The target was a bacterial protein of the NIPSNAP family, or possibly one domain of it. Its binding site combined strands, a helix with an exposed starting end, and a partly aromatic recess bordered by another helix.

Target sequence: MIVEERVYTTVAGGVPRYLDAWNRLGRDVQIEHLGAPLGVFSCDVGDLNTLTFLWPYTSAGERADRRARLMNDPRFSAFRGAVRDLLVSQRNRILLPVQPLSEGNI

The starting design was a 75-residue minibinder that laid its sheet across this site and reached into the recess with its C-terminal tail.

Starting sequence: SEAELVRRLTRKALRELRRTIREHLGGAIPERVYVLVDHSGVLAQAVFANGDEVFVFVSRDDRVIPEVKLPPYNN

Co-folded model of the target and the binder:
Amino acid sequence: MIVEERVYTTVAGGVPRYLDAWNRLGRDVQIEHLGAPLGVFSCDVGDLNTLTFLWPYTSAGERADRRARLMNDPRFSAFRGAVRDLLVSQRNRILLPVQPLSEGNI
Amino acid sequence: SEAELVRRLTRKALRELRRTIREHLGGAIPERVYVLVDHSGVLAQAVFANGDEVFVFVSRDDRVIPEVKLPPYNN
Repeated sequence: MIVEERVYTTVAGGVPRYLDAWNRLGRDVQIEHLGAPLGVFSCDVGDLNTLTFLWPYTSAGERADRRARLMNDPRFSAFRGAVRDLLVSQRNRILLPVQPLSEGNI
Repeated sequence: SEAELVRRLTRKALRELRRTIREHLGGAIPERVYVLVDHSGVLAQAVFANGDEVFVFVSRDDRVIPEVKLPPYNN
């Protein structure tokens, strides 16, 4: 089990606009290929204009296969195009759970 | 042996990572390189000072899956 942390920094005021486009164009196709995220977070205090997505995968190979399918889907290309001008930067980390993820108790 | 397989796959992942960097970023030198090994294979990640990232996954049966993150990029 791995968790990919993807952190997006937007232009000032960009987070609500990114989320609006994501809900309209990106969410369904991402979930179809990657599965549900563990969480999606905006920042209230600290690094403003950031969004954090946490994506669980069973393995590095599953991540690679699922992301390759997503990146080949034209619906996701359309989403990426719609938000391109909102993004300042993106940083990614692969995290390893130190305790089992809680699947049945949510 | 499993250790020999992992060493071979790791060398391949790093070689393919360098190839992918050369193809998309020319002579850029990564700030850091990370390697993750699990039961599925080897994932290598290069991180550059400007925020660029390159991933290469090599499966146990030698499939190579690169992923490039350049500005503006790849959600």

All structures and outcomes here were computed rather than measured, so read every effect on binding as a prediction. Each mutant was built on the parent, meaning the best design up to that point.

## Mutant 1: A49G and I65F

The verdict on A49G with I65F was reduced predicted binding. Binder position 49, in a loop, had no stable contact with the target before or after. On the fourth strand, Phe65 rested against target Ala64 just as isoleucine had, while the salt bridge from binder Arg63 to target Asp65 disappeared. The larger ring may have disturbed that pairing, or the glycine may have loosened its loop. Neither was kept.

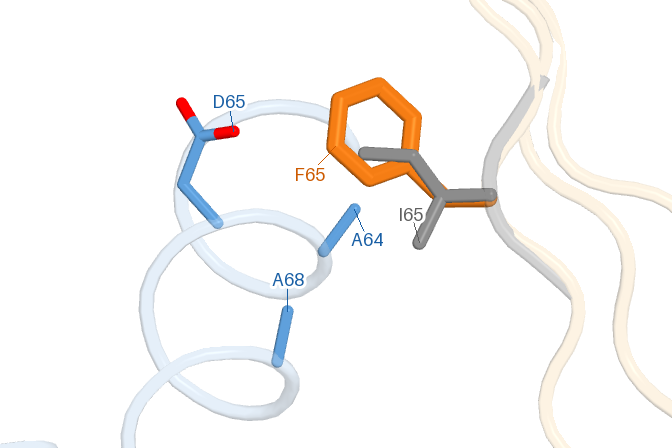
I65F near target Ala64, Asp65 and Ala68, with the old side chain in gray, the new one in orange and target residues in blue. Each close-up shows one of several predicted models, with close polar atoms joined by dashes; only those that persist from model to model count as bonds in the text.

## Mutant 2: D38G

Following D38G, the target was predicted to be bound far worse than by the parent. Asp38, on the binder's first strand, had touched target Ser59 and hydrogen-bonded to the backbone of Ala60, where a helix began. With glycine, the binder could not be placed reliably. A carboxylate suits the free backbone NH groups at the start of a helix, so an anchor had probably been removed.

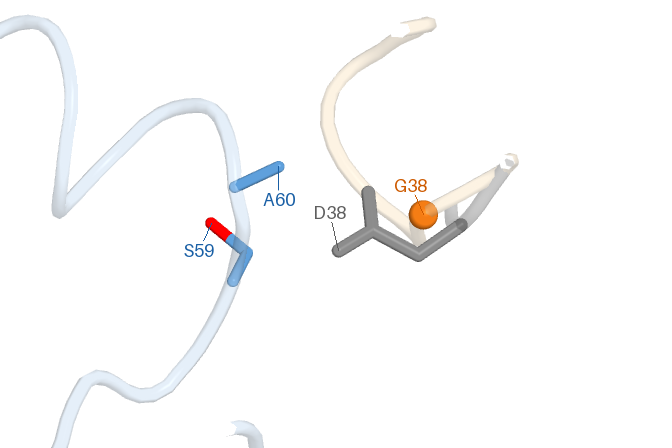
D38G laid onto the parent's pose, beside target Ser59 and Ala60.

## Mutant 3: E53Q and R63H

The thing to know about E53Q with R63H is that the pair weakened the modelled interaction. Glu53, on the binder's third strand, had hydrogen-bonded to the backbone and side chain of target Asn92, whereas Gln53 only grazed target Gln90 and Asn92. On the fourth strand, His63 gave up the salt bridge to target Asp65. Either loss could have been responsible, and the parent stayed.

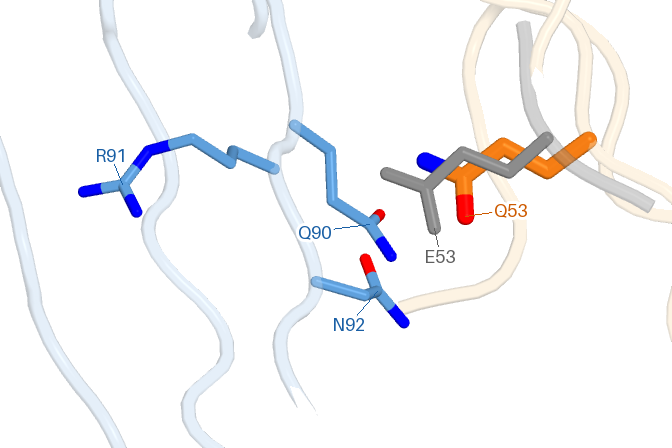
E53Q beside target Gln90, Arg91 and Asn92.

## Mutant 4: D38E

For D38E, the verdict was greatly reduced predicted binding. Binder Glu38 kept the charge, the contact with target Ser59 and the hydrogen bond to the Ala60 backbone, and it also leaned on Ala60. The contacts therefore did not explain the drop. Perhaps an extra methylene was hard to accommodate so close to the helix.

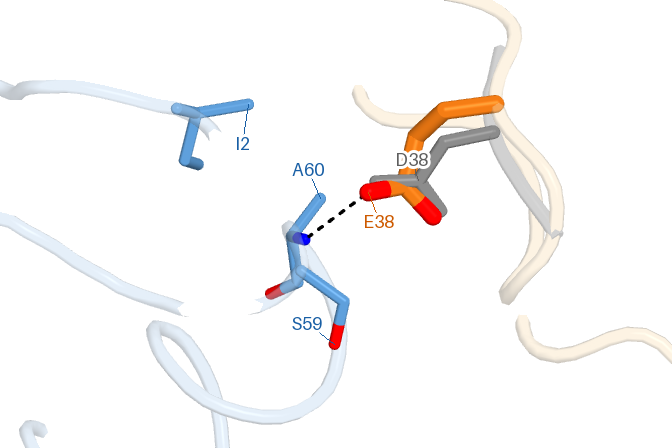
D38E near target Ile2, Ser59 and Ala60.

## Mutant 5: N74W

After N74W, the target was expected to be bound better than by the parent. In the binder's tail, Asn74 had hydrogen-bonded to target Arg6 and Gln90 and, through its backbone, to Arg67. Trp74 instead lay along target Leu87, Val88, Ser89 and Gln90, with its backbone bonded to Arg80. The backbone of binder Asn75 picked up target Arg67 and let go of Tyr8. Burial of the broad indole ring plausibly outweighed the lost polar contacts. This mutant became the parent.

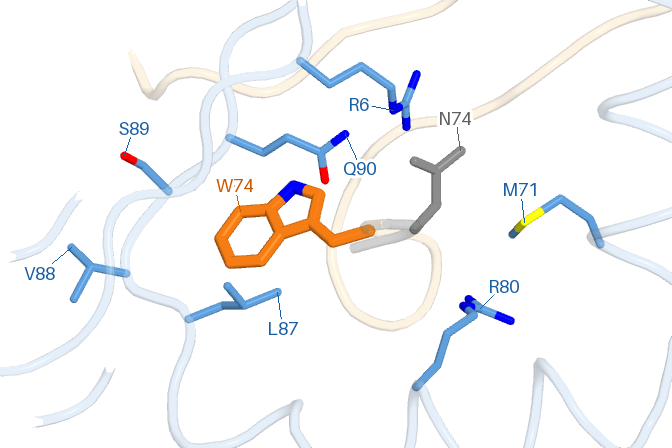
N74W with target Arg6, Arg80 and the stretch from Leu87 to Gln90.

## Mutant 6: E53Q and K69T

Together, E53Q and K69T left the predicted strength of the interaction about where it was. Binder Gln53 lost the hydrogen bonds to target Asn92 but still rested against it, as Phe55 now did too. On the fourth strand, Thr69 settled against target Gln90, which lysine had only brushed in this parent. New packing may have offset the lost bonds, but the pair was not carried forward.

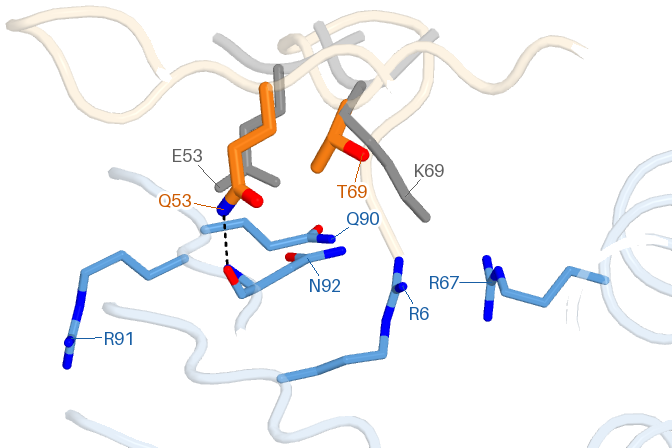
E53Q and K69T near target Arg6, Arg67, Gln90 and Asn92.

## Mutant 7: F55W and K69Q

The verdict on F55W with K69Q was improved predicted binding. On the binder's third strand, Phe55 had contacted only target Arg63, while Trp55 also reached Asn92 and Ile94. Binder Gln69 hydrogen-bonded to target Arg6 and Gln90. The larger ring seemed to span helix and strand, and a neutral amide should sit more comfortably than lysine beside an arginine. Their contributions could not be separated, and both joined N74W in the parent.

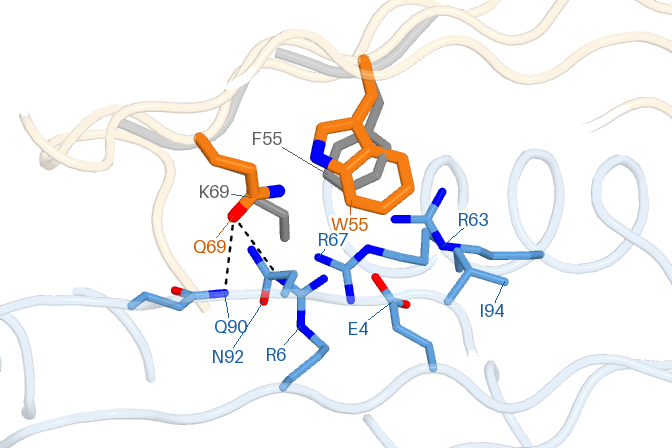
F55W and K69Q among target Arg6, Arg63, Gln90, Asn92 and Ile94.

## Mutant 8: S59D and E67D

Following S59D and E67D, computed binding was worse than the parent's. Binder position 59, on the third strand, made no lasting contact in either form. On the fourth strand, Asp67 preserved glutamate's salt bridges to target Arg63 and Arg67. The contacts offered no explanation, and the parent was retained.

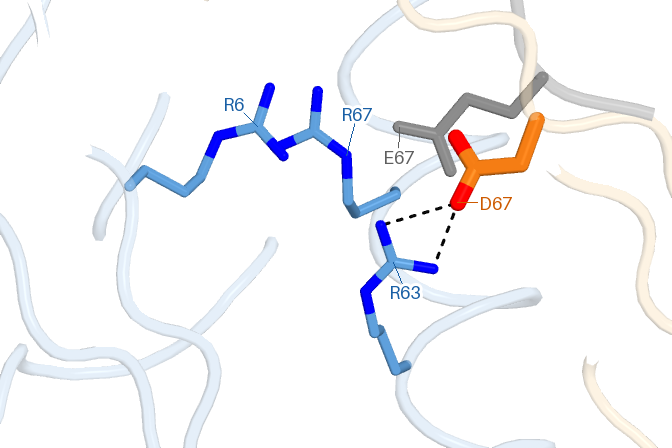
E67D beside target Arg6, Arg63 and Arg67.

## Mutant 9: E53V and E67D

The thing to know about E53V with E67D is that it greatly weakened the predicted interaction. Binder Asp67 again held target Arg63 and Arg67, but the Val53 side chain could not hydrogen-bond and scarcely reached target Asn92. Binder Gln45 and Trp55 also lost their hold on Asn92, although Gln69 gained a bond to it. Disruption of this polar cluster was a plausible cause, though valine was not tried alone.

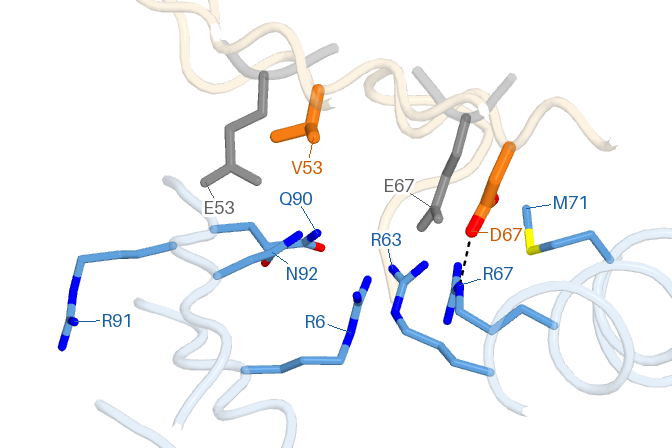
E67D and E53V with target Arg63, Arg67, Gln90 and Asn92.

## Mutant 10: L36I and P72T

For L36I with P72T, the computed verdict was sharply reduced binding. On the binder's first strand, Leu36 had lightly touched target Ile2, Ala60 and Ile94. Ile36 pressed on Ile94, while binder Leu43 lost Ala60 and Ile94, and Glu53 lost its bond to the target Asn92 side chain. In the tail, Thr72 kept proline's backbone bond to target Arg80. The branched isoleucine may have shifted the sheet, or losing proline may have slackened the tail.

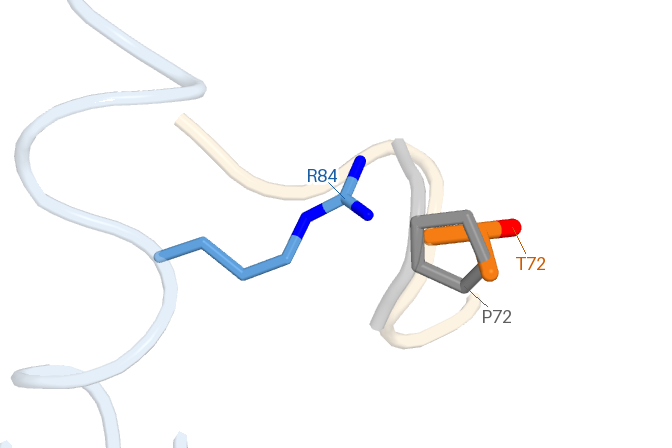
P72T near target Arg84.

## Mutant 11: E53G and Y73R

With E53G and Y73R, the target was predicted to be held far less well than by the parent. Binder Gly53 had no side chain to offer target Asn92. In the tail, Tyr73 had skimmed target Met71 and Arg80, whereas Arg73 skimmed Arg84, and its neighbours Pro72 and Trp74 lost their backbone bonds to Arg80. Both the missing glutamate and a positive charge placed near target arginines could have contributed.

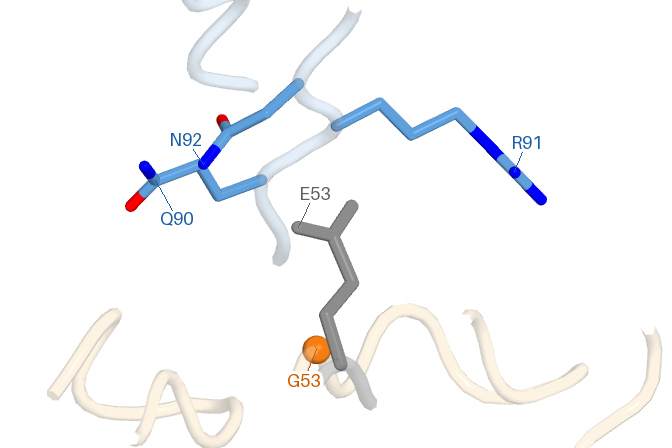
E53G beside target Gln90, Arg91 and Asn92.

## Mutant 12: S40P

S40P greatly weakened the modelled interaction. Ser40, in the loop after the binder's first strand, had hydrogen-bonded to the backbone of target Gly61. Proline, rigid and lacking a hydroxyl, made only glancing contact with target Ser59. Farther away, binder Gln45 and Glu53 lost hydrogen bonding to target Asn92, suggesting that the serine helped to position the whole sheet.

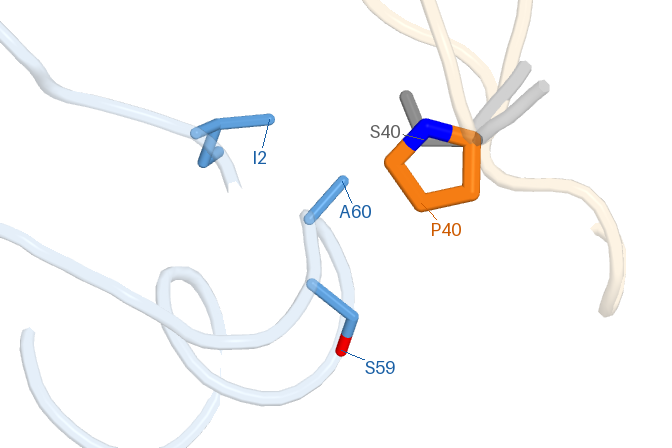
S40P near target Ile2, Ser59 and Ala60, with the old binder laid onto the new pose.

## Mutant 13: L43Q and F57L

The verdict on L43Q with F57L was much poorer predicted binding. On the binder's second strand, Gln43 kept contact with target Ala60 but not Ile94. On the third, Leu57 covered target Ala60 and Ala64 but missed Gly61. A helix face made of alanine and glycine suits broad nonpolar partners, so both the added polarity and the missing ring probably worked against the fit.

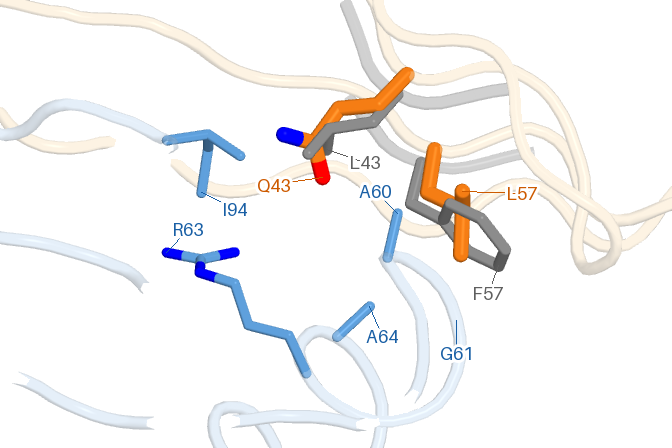
F57L and L43Q against target Ala60, Gly61, Ala64 and Ile94.

## Mutant 14: Q45E and P71R

Following Q45E and P71R, the target was expected to be bound about as well as by the parent. On the binder's second strand, Glu45 lost glutamine's hydrogen bond to the backbone of target Asn92. In the tail, Arg71 brushed target Val88 where proline had brushed Arg84. Binder Pro72 now rested on target Arg84 and the Tyr73 backbone bonded to Arg80, which may have compensated. The parent was unchanged.

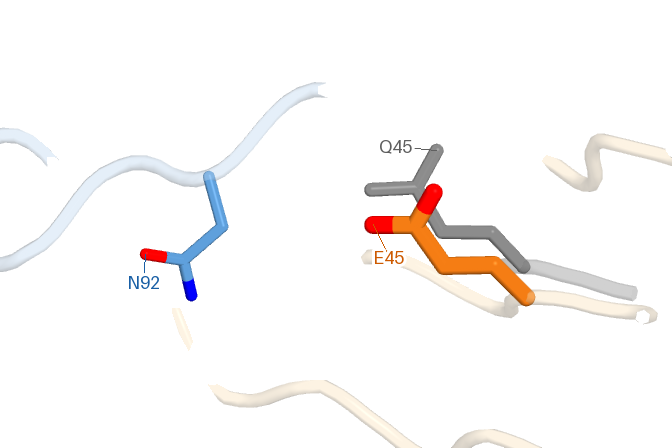
Q45E beside target Asn92.

## Mutant 15: L36F

The thing to know about L36F is that it left predicted binding essentially alone. Binder Phe36 sat against target Ile2, Ala60, Ile94 and Leu96, a nonpolar patch that leucine had hardly reached. The ring evidently had room, but the contacts did not reveal why fuller packing brought no gain. Leucine stayed.

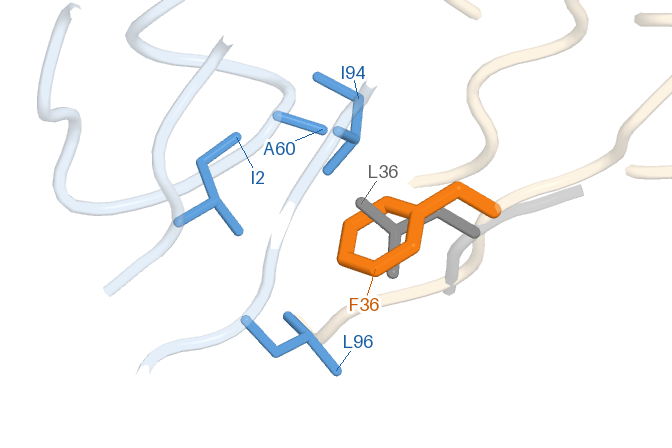
L36F among target Ile2, Ala60, Ile94 and Leu96.

## Mutant 16: S40L and P72W

For S40L with P72W, the verdict was a large fall in predicted binding. Binder Leu40 touched target Gly61 without serine's hydrogen bond, and Trp72 merely kept the backbone bond to target Arg80. As with S40P, the result was consistent with a need for the small hydroxyl side chain, though the tryptophan may have shared the blame.

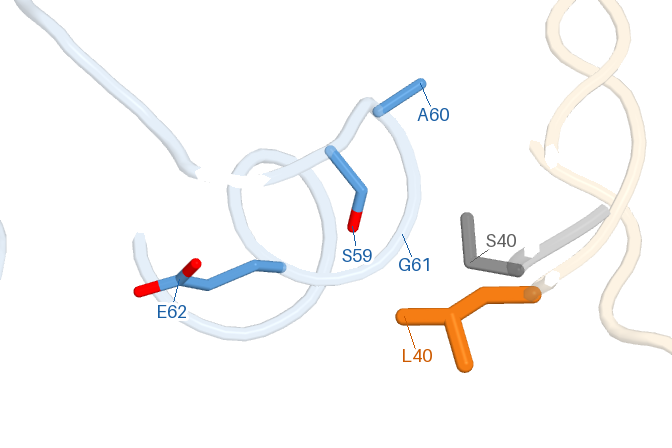
S40L beside target Ser59, Ala60, Gly61 and Glu62.

## Mutant 17: D38I and N75I

After D38I and N75I, modelled binding was far worse than the parent's. Binder Ile38 lacked the carboxylate that had bonded to target Ala60. The binder's terminal Asn75 had nestled against target Tyr8, Phe76 and Arg80 and hydrogen-bonded to Tyr18. No dependable placement emerged for the mutant, so its contacts were unknown. The earlier results at position 38 suggested that losing aspartate could have been enough, leaving the effect of N75I unresolved.

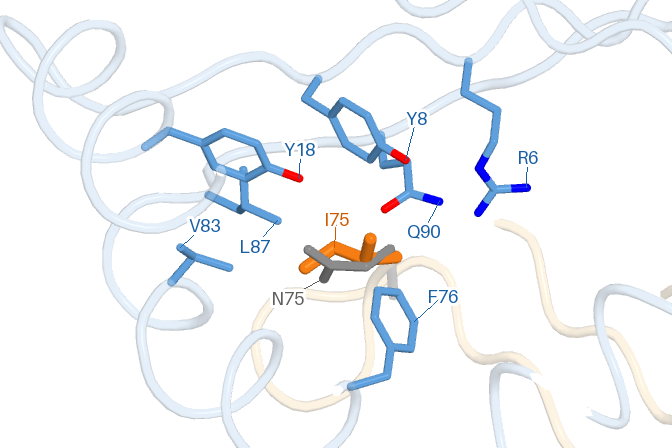
N75I with target Arg6, Tyr8, Tyr18, Phe76 and Leu87.

## Mutant 18: E67D and P71S

Together, E67D and P71S strengthened the predicted interaction. Binder Asp67 kept the salt bridges to target Arg63 and Arg67, and Ser71 made no persistent contact. Elsewhere, binder Glu53 and the Gly51 backbone engaged target Gln90 as Gln69 released it, and Pro72 settled on target Arg84. Serine may have let the tail reseat. Since E67D had also appeared in poorer mutants, its partner mutation seemed to matter, but neither change was tested alone. Both were kept.

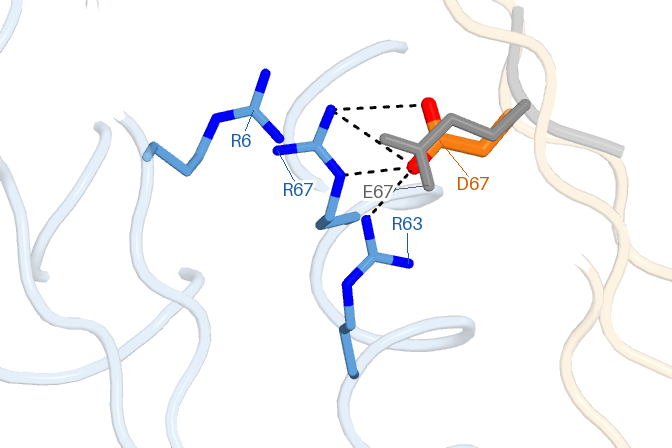
E67D near target Arg6, Arg63 and Arg67.

## The final design

Mutant 18 was the best overall, carrying F55W, E67D, K69Q, P71S and N74W. It was predicted to bind far better than the starting design, and its interface was modelled with confidence.

Final sequence: SEAELVRRLTRKALRELRRTIREHLGGAIPERVYVLVDHSGVLAQAVFANGDEVWVFVSRDDRVIPDVQLSPYWN

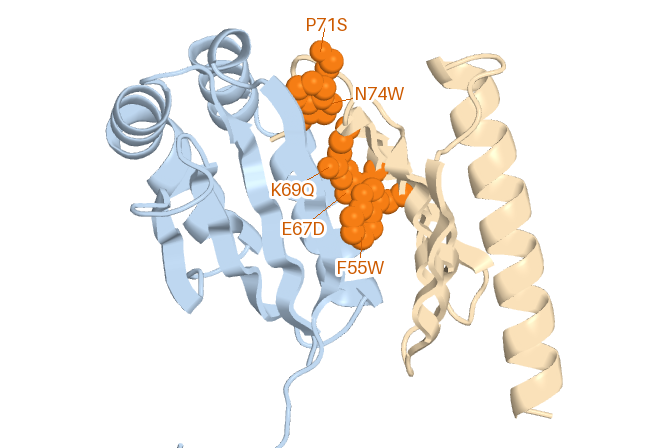
The whole final complex, with the target in pale blue, the binder in pale orange and side chains that differ from the start as orange spheres.

At the start of the target's helix, the predictions favored short hydrogen-bonding side chains: binder Asp38 and Ser40, paired with the backbone of target Ala60 and Gly61. Every mutant that altered either fared far worse, even with glutamate replacing aspartate. Beside them, nonpolar Leu43 and Phe57 on the binder were preferred to a glutamine and leucine pair, while extra bulk at position 36 added nothing.

Across the binder's sheet, the predictions favored Glu53 facing target Asn92, an acid at position 67 facing target Arg63 and Arg67, and the combination of a large Trp55 with a neutral Gln69. Glutamine at position 53 was tolerated in one pairing, but valine and glycine appeared only in far poorer mutants. Designs that lost the salt bridge from binder Arg63 to target Asp65 also fell behind.

In the tail, the clearest predicted gain came from a large aromatic residue, Trp74, lying along target Leu87 to Gln90. The best design accompanied it with Ser71, Pro72, Tyr73 and Asn75. Overall, the predictions favored adding surface there, and argued against disturbing the polar anchors at binder positions 38, 40 and 53 or thinning the nonpolar cover over the target's helix.